The starting design was a 72-residue minibinder whose first two helices lay against the chi subunit of bacterial DNA polymerase III. All structures and effects on binding described here were computed predictions, not measurements.

Target sequence: MTQIIFYSTAPLQVENTLFTLIEKSLEKGYKSLLLFQNKEKCSVIDEKLWTYKQNSFLPHLSEDEKISDEIDIPIYLSTKNENPYKADLLFSIDGFLPDNINNFERLIIIVDVNDKALLEKYKKYYLDINKDFEDIVFYKSDDNGKWIEENFMR

Starting binder: MKEVIKMIRELLKEISKVSKELNNDELYFYALMEIKIYFKLLISGDISEETFKKKLEKIKENYVYEPEKKLN

The binder's first helix ran along a target loop containing Asn55, Phe57 and Pro59. Its second helix covered the target's helical Trp50 and Thr51, shared the contacts with Phe57 and Pro59, and reached loop residues from Glu65 to Ile71. Each step below altered the best design so far, called the reference.

## Step 1: Positions 12 and 29

The binder's leucine 12 was changed to phenylalanine and phenylalanine 29 to histidine. Leu12 had packed against target Phe57, while Phe29 only grazed Thr51. The model predicted greatly impaired binding, and both changes were dropped. Phe12 still met Phe57, but His29 made no steady contact and binder Leu32 lost Phe57. The larger ring may have disturbed nearby packing, although the two changes could not be separated.

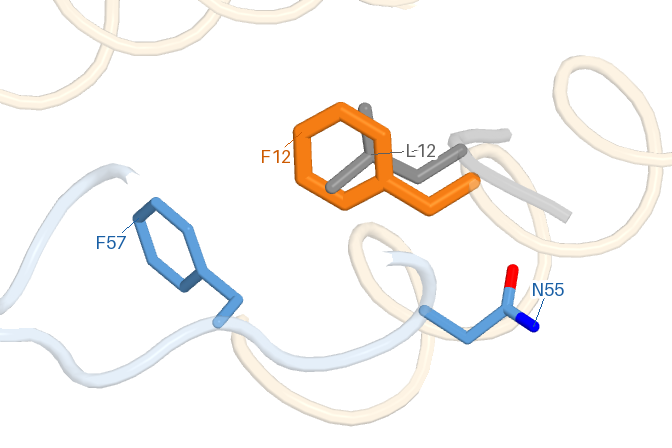
Leucine 12 to phenylalanine beside target Asn55 and Phe57, with the old side chain gray, the new one orange and target residues blue. Dashes in these pictures mark polar contacts in a single prediction; the text goes by what most predictions agree on, which may be fewer bonds.

## Step 2: Position 43

Isoleucine 43, which touched target Ile71 and formed a backbone-to-backbone hydrogen bond with Ser68, became valine. The predicted hold was neither firmer nor looser, so the reference stood. Val43 kept both interactions and also met target Leu61 and Ile67. A backbone bond needs no particular side chain, which may explain the tolerance.

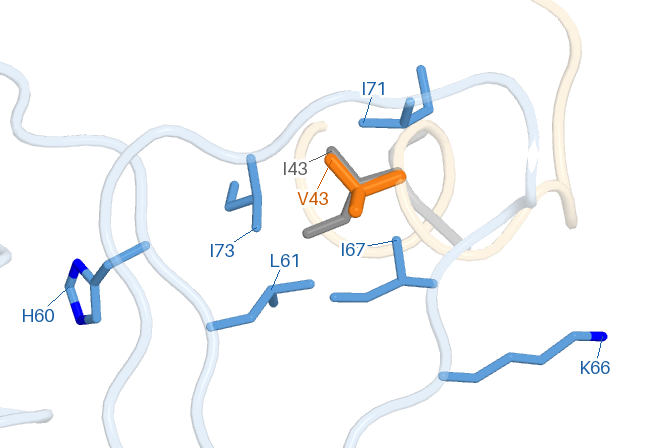
Isoleucine 43 to valine near target Leu61, Ile67 and Ile71.

## Step 3: Positions 12, 13, 35 and 40

Leucine 12 became phenylalanine, lysine 13 leucine, isoleucine 35 valine and lysine 40 leucine. On the target, Leu12 had contacted Phe57, Ile35 had brushed it, Lys13 had touched Asn55, and Lys40 had lain on Trp50 while pairing with Glu65. Binding was expected to be much weaker, and the set was discarded. The model could not place this variant reliably. Leucine cannot form Lys40's salt bridge, but that was only one possible cause.

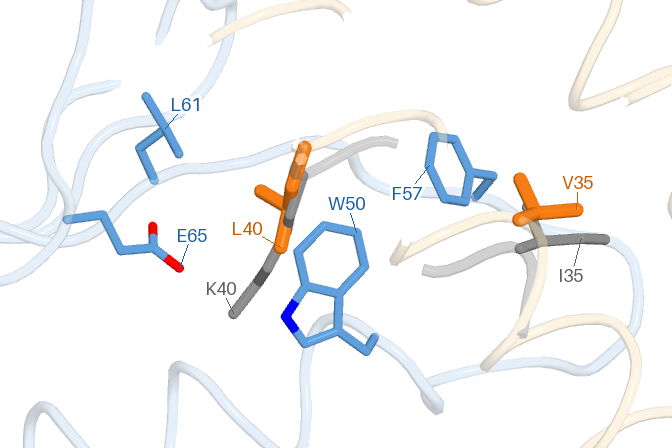
Lysine 40 to leucine and isoleucine 35 to valine near target Trp50, Phe57 and Glu65.

## Step 4: Position 9

Arginine 9, hydrogen-bonded to the backbone of target Phe57, was changed to glutamate. Predicted binding moved upward, and this variant became the reference. Glu9 also bonded to that backbone and additionally packed against Ser56 and Phe57. Binder Leu12 shifted from Phe57 to Asn55, and Met1 reached Pro59. The shorter side chain probably fitted the loop more closely, with a carboxylate suited to accepting a backbone hydrogen bond.

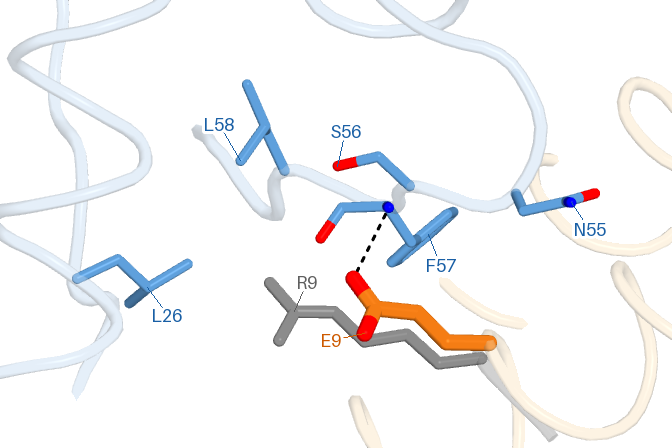
Arginine 9 to glutamate beside target Asn55, Ser56 and Phe57.

## Step 5: Positions 8 and 43

Isoleucine 8, resting on target Phe57, became valine, and isoleucine 43, beside Ser68 and Ile71, became alanine. The variant outperformed the reference in the model and replaced it. Val8 stayed on Phe57, while Ala43 kept the Ser68 bond and touched Leu61. Binder Ile35 took over from Leu32 on Phe57, and Met1 moved from Pro59 to Ile71. Smaller side chains may have let the helices settle differently, but neither change could be credited alone.

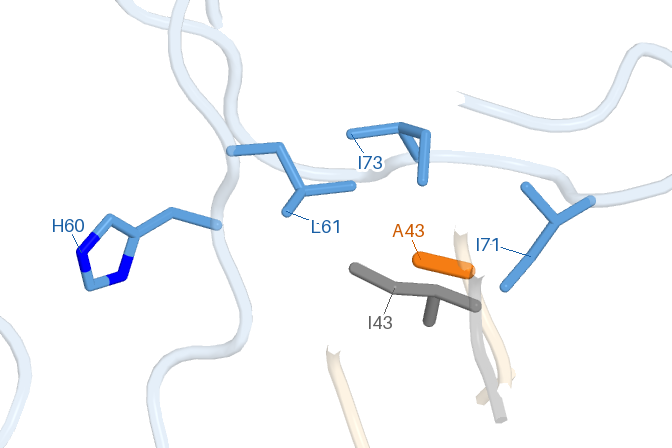
Isoleucine 43 to alanine near target Leu61 and Ile71.

## Step 6: Positions 5, 8, 42 and 44

Isoleucine 5 became valine, valine 8 returned to isoleucine, leucine 42 became tryptophan and serine 44 became glycine. The old residues had touched target Leu26 and Pro59, Phe57, Ile71, and Lys66, respectively. Predicted affinity increased, and all four changes entered the reference.

Val5 retained Pro59, Ile8 lay on Phe57, Trp42 met Ile71, and Gly44 only skimmed the loop from Lys66 to Ser68. Binder Met1 returned from Ile71 to Pro59, and Ala43 lost Leu61. The gain may have reflected a better overall nonpolar fit, with the individual contributions unresolved.

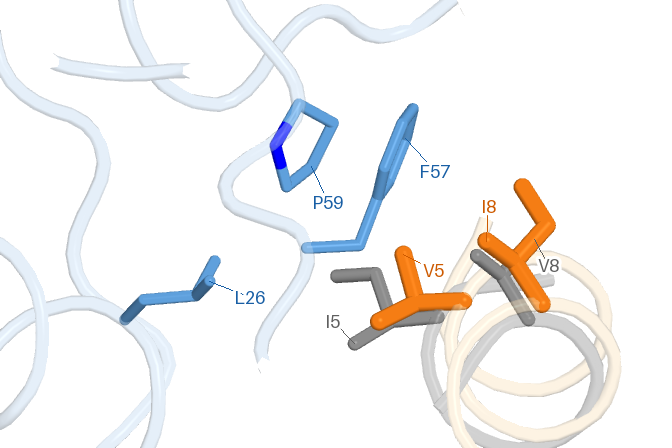
Isoleucine 5 to valine and valine 8 to isoleucine near target Leu26, Phe57 and Pro59.

## Step 7: Positions 5, 9, 13 and 39

Valine 5 became methionine, glutamate 9 tyrosine, lysine 13 histidine and phenylalanine 39 isoleucine. The first three had lined the target loop from Asn55 to Pro59, while Phe39 had nestled among Trp50, Phe57, Pro59, Leu61 and Ile73. The model indicated severely impaired binding, and the reference was kept. No dependable pose emerged. Losing Phe39's ring or Glu9's carboxylate was a plausible explanation.

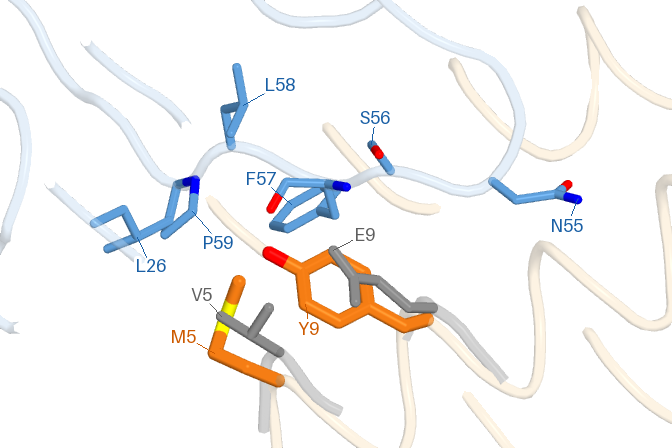
Glutamate 9 to tyrosine and valine 5 to methionine, superimposed on the reference near target Ser56, Phe57 and Pro59.

## Step 8: Position 20

Lysine 20, in faint contact with target Gln54, became asparagine. The computed hold was about as firm as before, and the change was not adopted. Asn20 had no lasting contact, suggesting that this edge of the interface contributed little.

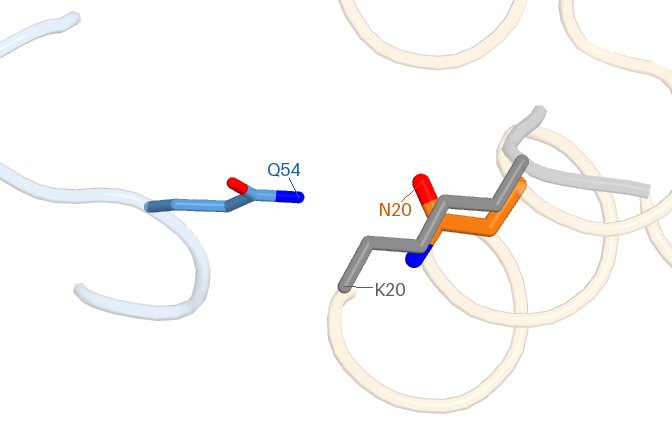
Lysine 20 to asparagine near target Gln54.

## Step 9: Positions 36 and 69

Lysine 36 became isoleucine and lysine 69 became arginine. Lys36 had formed a salt bridge with target Glu47 and packed against Trp50, whereas Lys69 had no steady contact. Binding was predicted to be far weaker, so neither change was kept. The binder adopted another pose, with neither new residue engaging the target. Position 36 was the likelier cause, since it had given up a charged interaction.

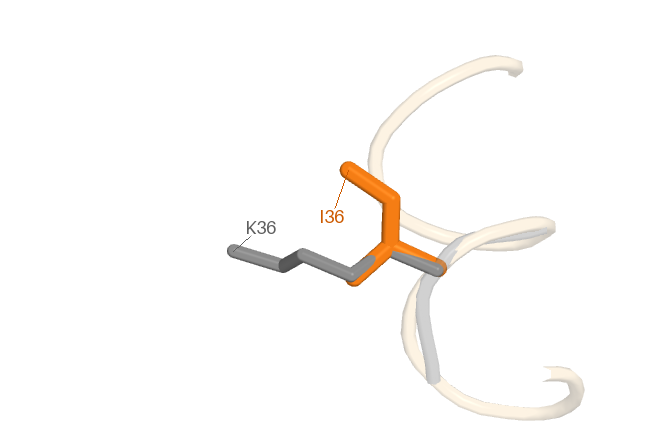
Lysine 36 to isoleucine, with the two binders superimposed.

## Step 10: Positions 8, 12, 39 and 43

Isoleucine 8 became valine, leucine 12 arginine, phenylalanine 39 tyrosine and alanine 43 glutamine. Their target partners had been Phe57, Asn55, the nonpolar cluster around Trp50, and the Ser68 backbone, respectively. Modelled binding moved sharply downward, and the variant was set aside. Its position on the target was uncertain. Valine 8 had been accommodated earlier, so suspicion fell on the three larger, more polar replacements.

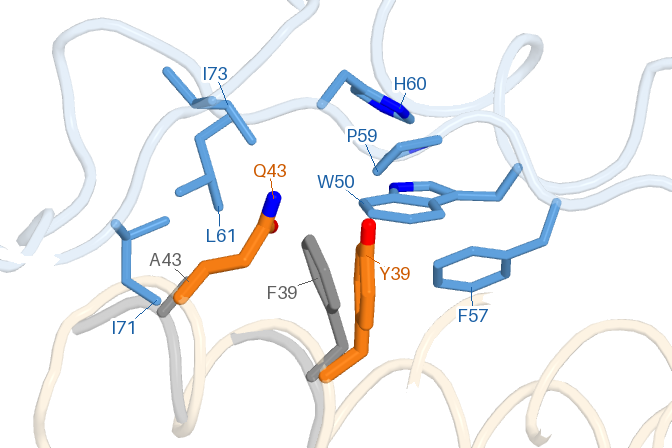
Phenylalanine 39 to tyrosine and alanine 43 to glutamine, superimposed on the reference near target Trp50, Phe57, Leu61 and Ile71.

## Step 11: Position 65

The binder's tyrosine 65, in its third helix and without a steady target contact, became glutamine. The variant roughly matched the reference in predicted binding and was not retained. Gln65 likewise stayed clear of the target, which probably explained the result.

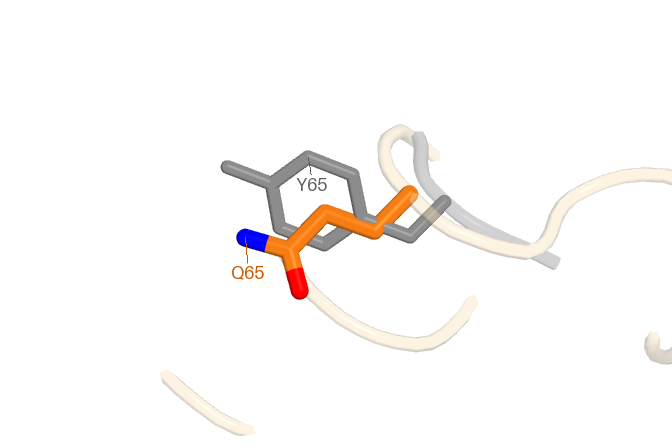
Tyrosine 65 to glutamine, with no target residue nearby.

## Step 12: Position 12

Leucine 12, packed against target Asn55, was changed to valine. Predicted affinity decreased greatly, and leucine stayed. Val12 still touched Asn55, but binder Glu9 lost both Ser56 and its hydrogen bond to Phe57. Met1 also left Pro59, although Ala43 regained Leu61. Leucine's particular size and shape seemed to keep the first helix seated on the loop, consistent with the poor predictions for variants carrying phenylalanine or arginine here.

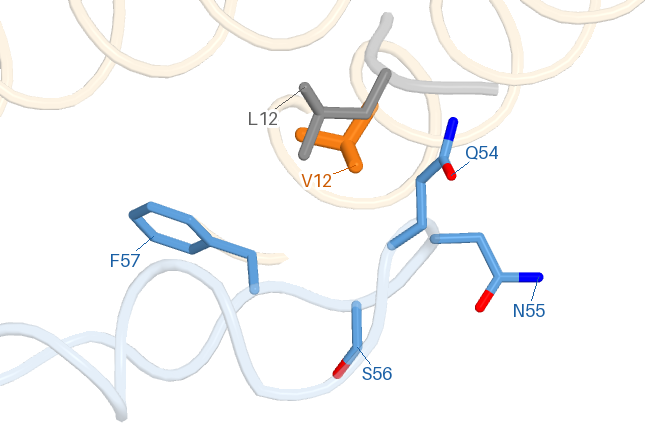
Leucine 12 to valine beside target Asn55, Ser56 and Phe57.

## Step 13: Positions 20 and 42

Lysine 20, at the fringe near target Gln54, became histidine, and tryptophan 42, on Ile71, became phenylalanine. The model showed essentially unaltered binding, and the reference remained. His20 made no steady contact, while Phe42 preserved the packing on Ile71. Either aromatic ring apparently covered that nonpolar side chain adequately.

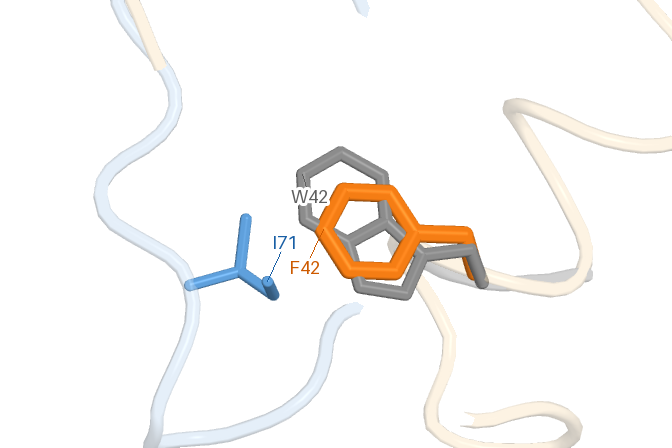
Tryptophan 42 to phenylalanine beside target Ile71.

## Step 14: Positions 13 and 36

Lysine 13, against target Asn55, became serine, and lysine 36, against Glu47 and Trp50, became isoleucine. The predicted hold was much looser, and both changes were rejected. The pose shifted, leaving neither replacement in steady contact. Because step 9 had also carried Ile36, this result said little about Ser13.

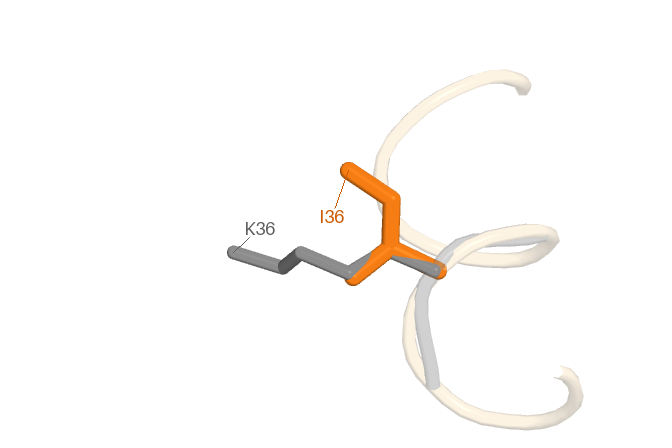
Lysine 36 to isoleucine, shown with the binders overlaid.

## Step 15: Positions 1, 8, 28 and 39

Methionine 1 became leucine, isoleucine 8 phenylalanine, tyrosine 28 threonine and phenylalanine 39 isoleucine. On the target, Met1 had touched Pro59 and Pro74, Ile8 had touched Phe57, and Phe39 had filled the nonpolar cluster. Tyr28 had lain on Gln54 and hydrogen-bonded to the Asn55 backbone. Binding was expected to weaken greatly, and the set was dropped. The binder docked differently, with all four positions disengaged. Replacing two interface rings with shorter side chains may have removed too much support.

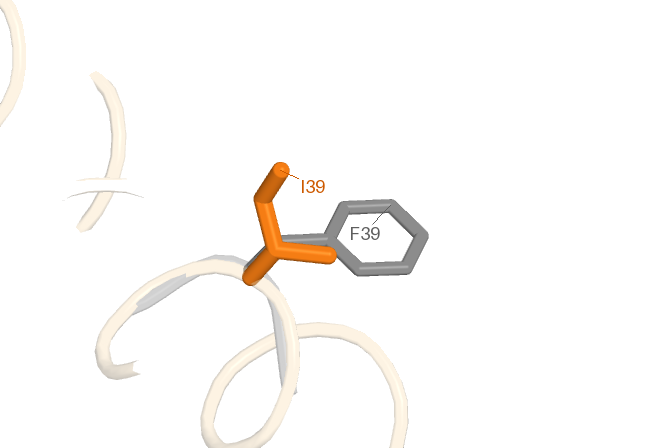
Phenylalanine 39 to isoleucine, with the two binders superimposed.

## Step 16: Position 36

Lysine 36, the partner of target Glu47 and Trp50, was changed to isoleucine alone. Predicted binding fell steeply, so lysine was retained. Again the pose changed and Ile36 made no steady contact, showing that this change sufficed for a loss like those in steps 9 and 14. Lysine probably suited the site because its carbon chain could lie on tryptophan while its charged tip reached glutamate.

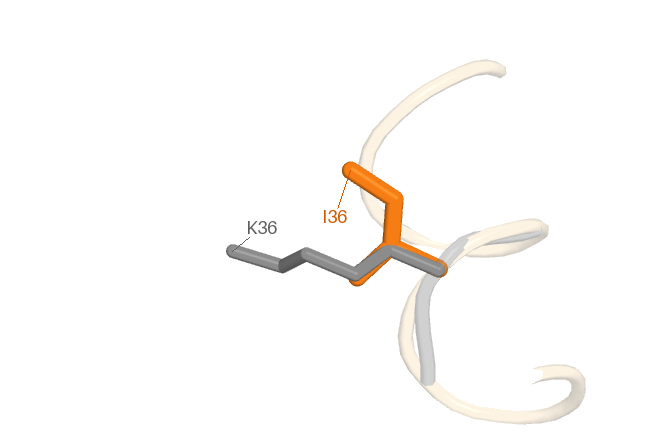
Lysine 36 to isoleucine in an overlay of the two binders.

## Step 17: Position 7

Methionine 7, in the first helix but with no regular target contact, became isoleucine. The variant performed about as well as the reference in the model and was not carried forward. Ile7 made no steady contact either, and presumably left the binding face undisturbed.

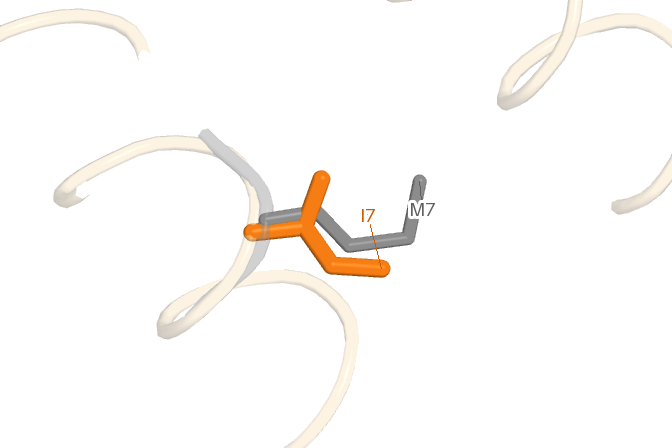
Methionine 7 to isoleucine, with no target residue nearby.

## Step 18: Position 66

The binder's glutamate 66, a loop residue without a stable target partner, became methionine. Predicted affinity scarcely changed, and the reference stood. Met66 also remained outside the interface, where losing a charge apparently mattered little.

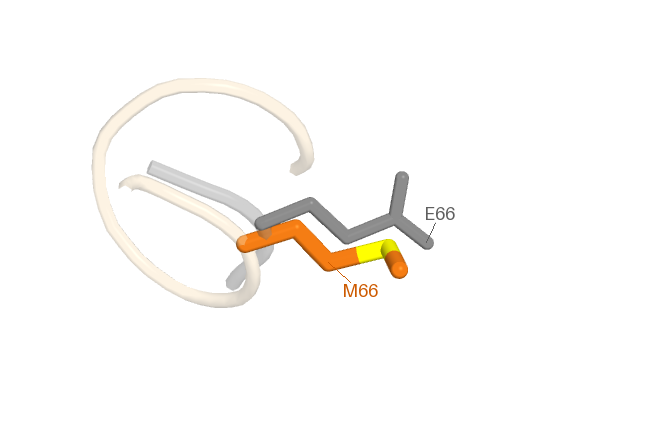
Glutamate 66 to methionine, with no target residue nearby.

## The final design and the target's preferences

The best design was the reference from step 6, which had a confidently modelled interface and far better predicted binding than the start. It differed from the start at Val5, Glu9, Trp42, Ala43 and Gly44.

Final binder: MKEVVKMIEELLKEISKVSKELNNDELYFYALMEIKIYFKLWAGGDISEETFKKKLEKIKENYVYEPEKKLN

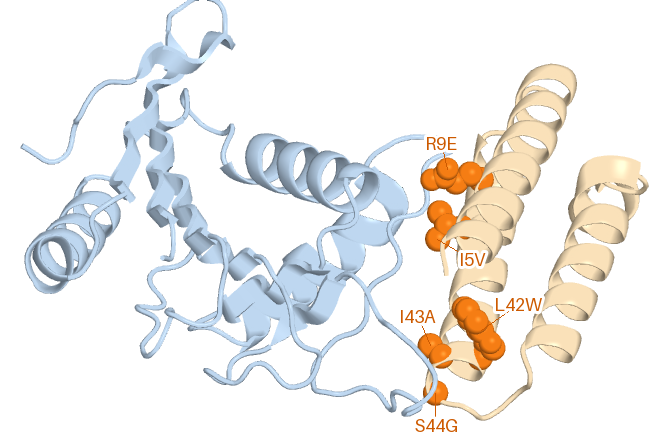
The final complex, with the target pale blue, the binder pale orange and side chains that differ from the start as orange spheres.

The predictions favored nonpolar packing over the target's Trp50, Phe57 and Pro59, centered on binder Phe39 and supported by aliphatic residues at 5, 8 and 35. They also favored a small residue at 43, whose backbone bonded to target Ser68, and accepted either tryptophan or phenylalanine at 42 against Ile71. Support for these choices came mostly from combined changes.

The clearest single-position preferences were glutamate at binder position 9 for the target's Phe57 backbone, leucine at 12 against Asn55, and lysine at 36 across Trp50 and Glu47. Around them, binder Ser16 and Tyr28 hydrogen-bonded to target Gln54 and Asn55, while binder Lys40 and Asp46 paired with target Glu65 and Lys66. Binder positions 7, 20, 65 and 66 tolerated the replacements tried. The changes to avoid, according to the predictions, were shortening Leu12, exchanging Lys36 for a branched nonpolar residue and, less certainly, replacing Phe39.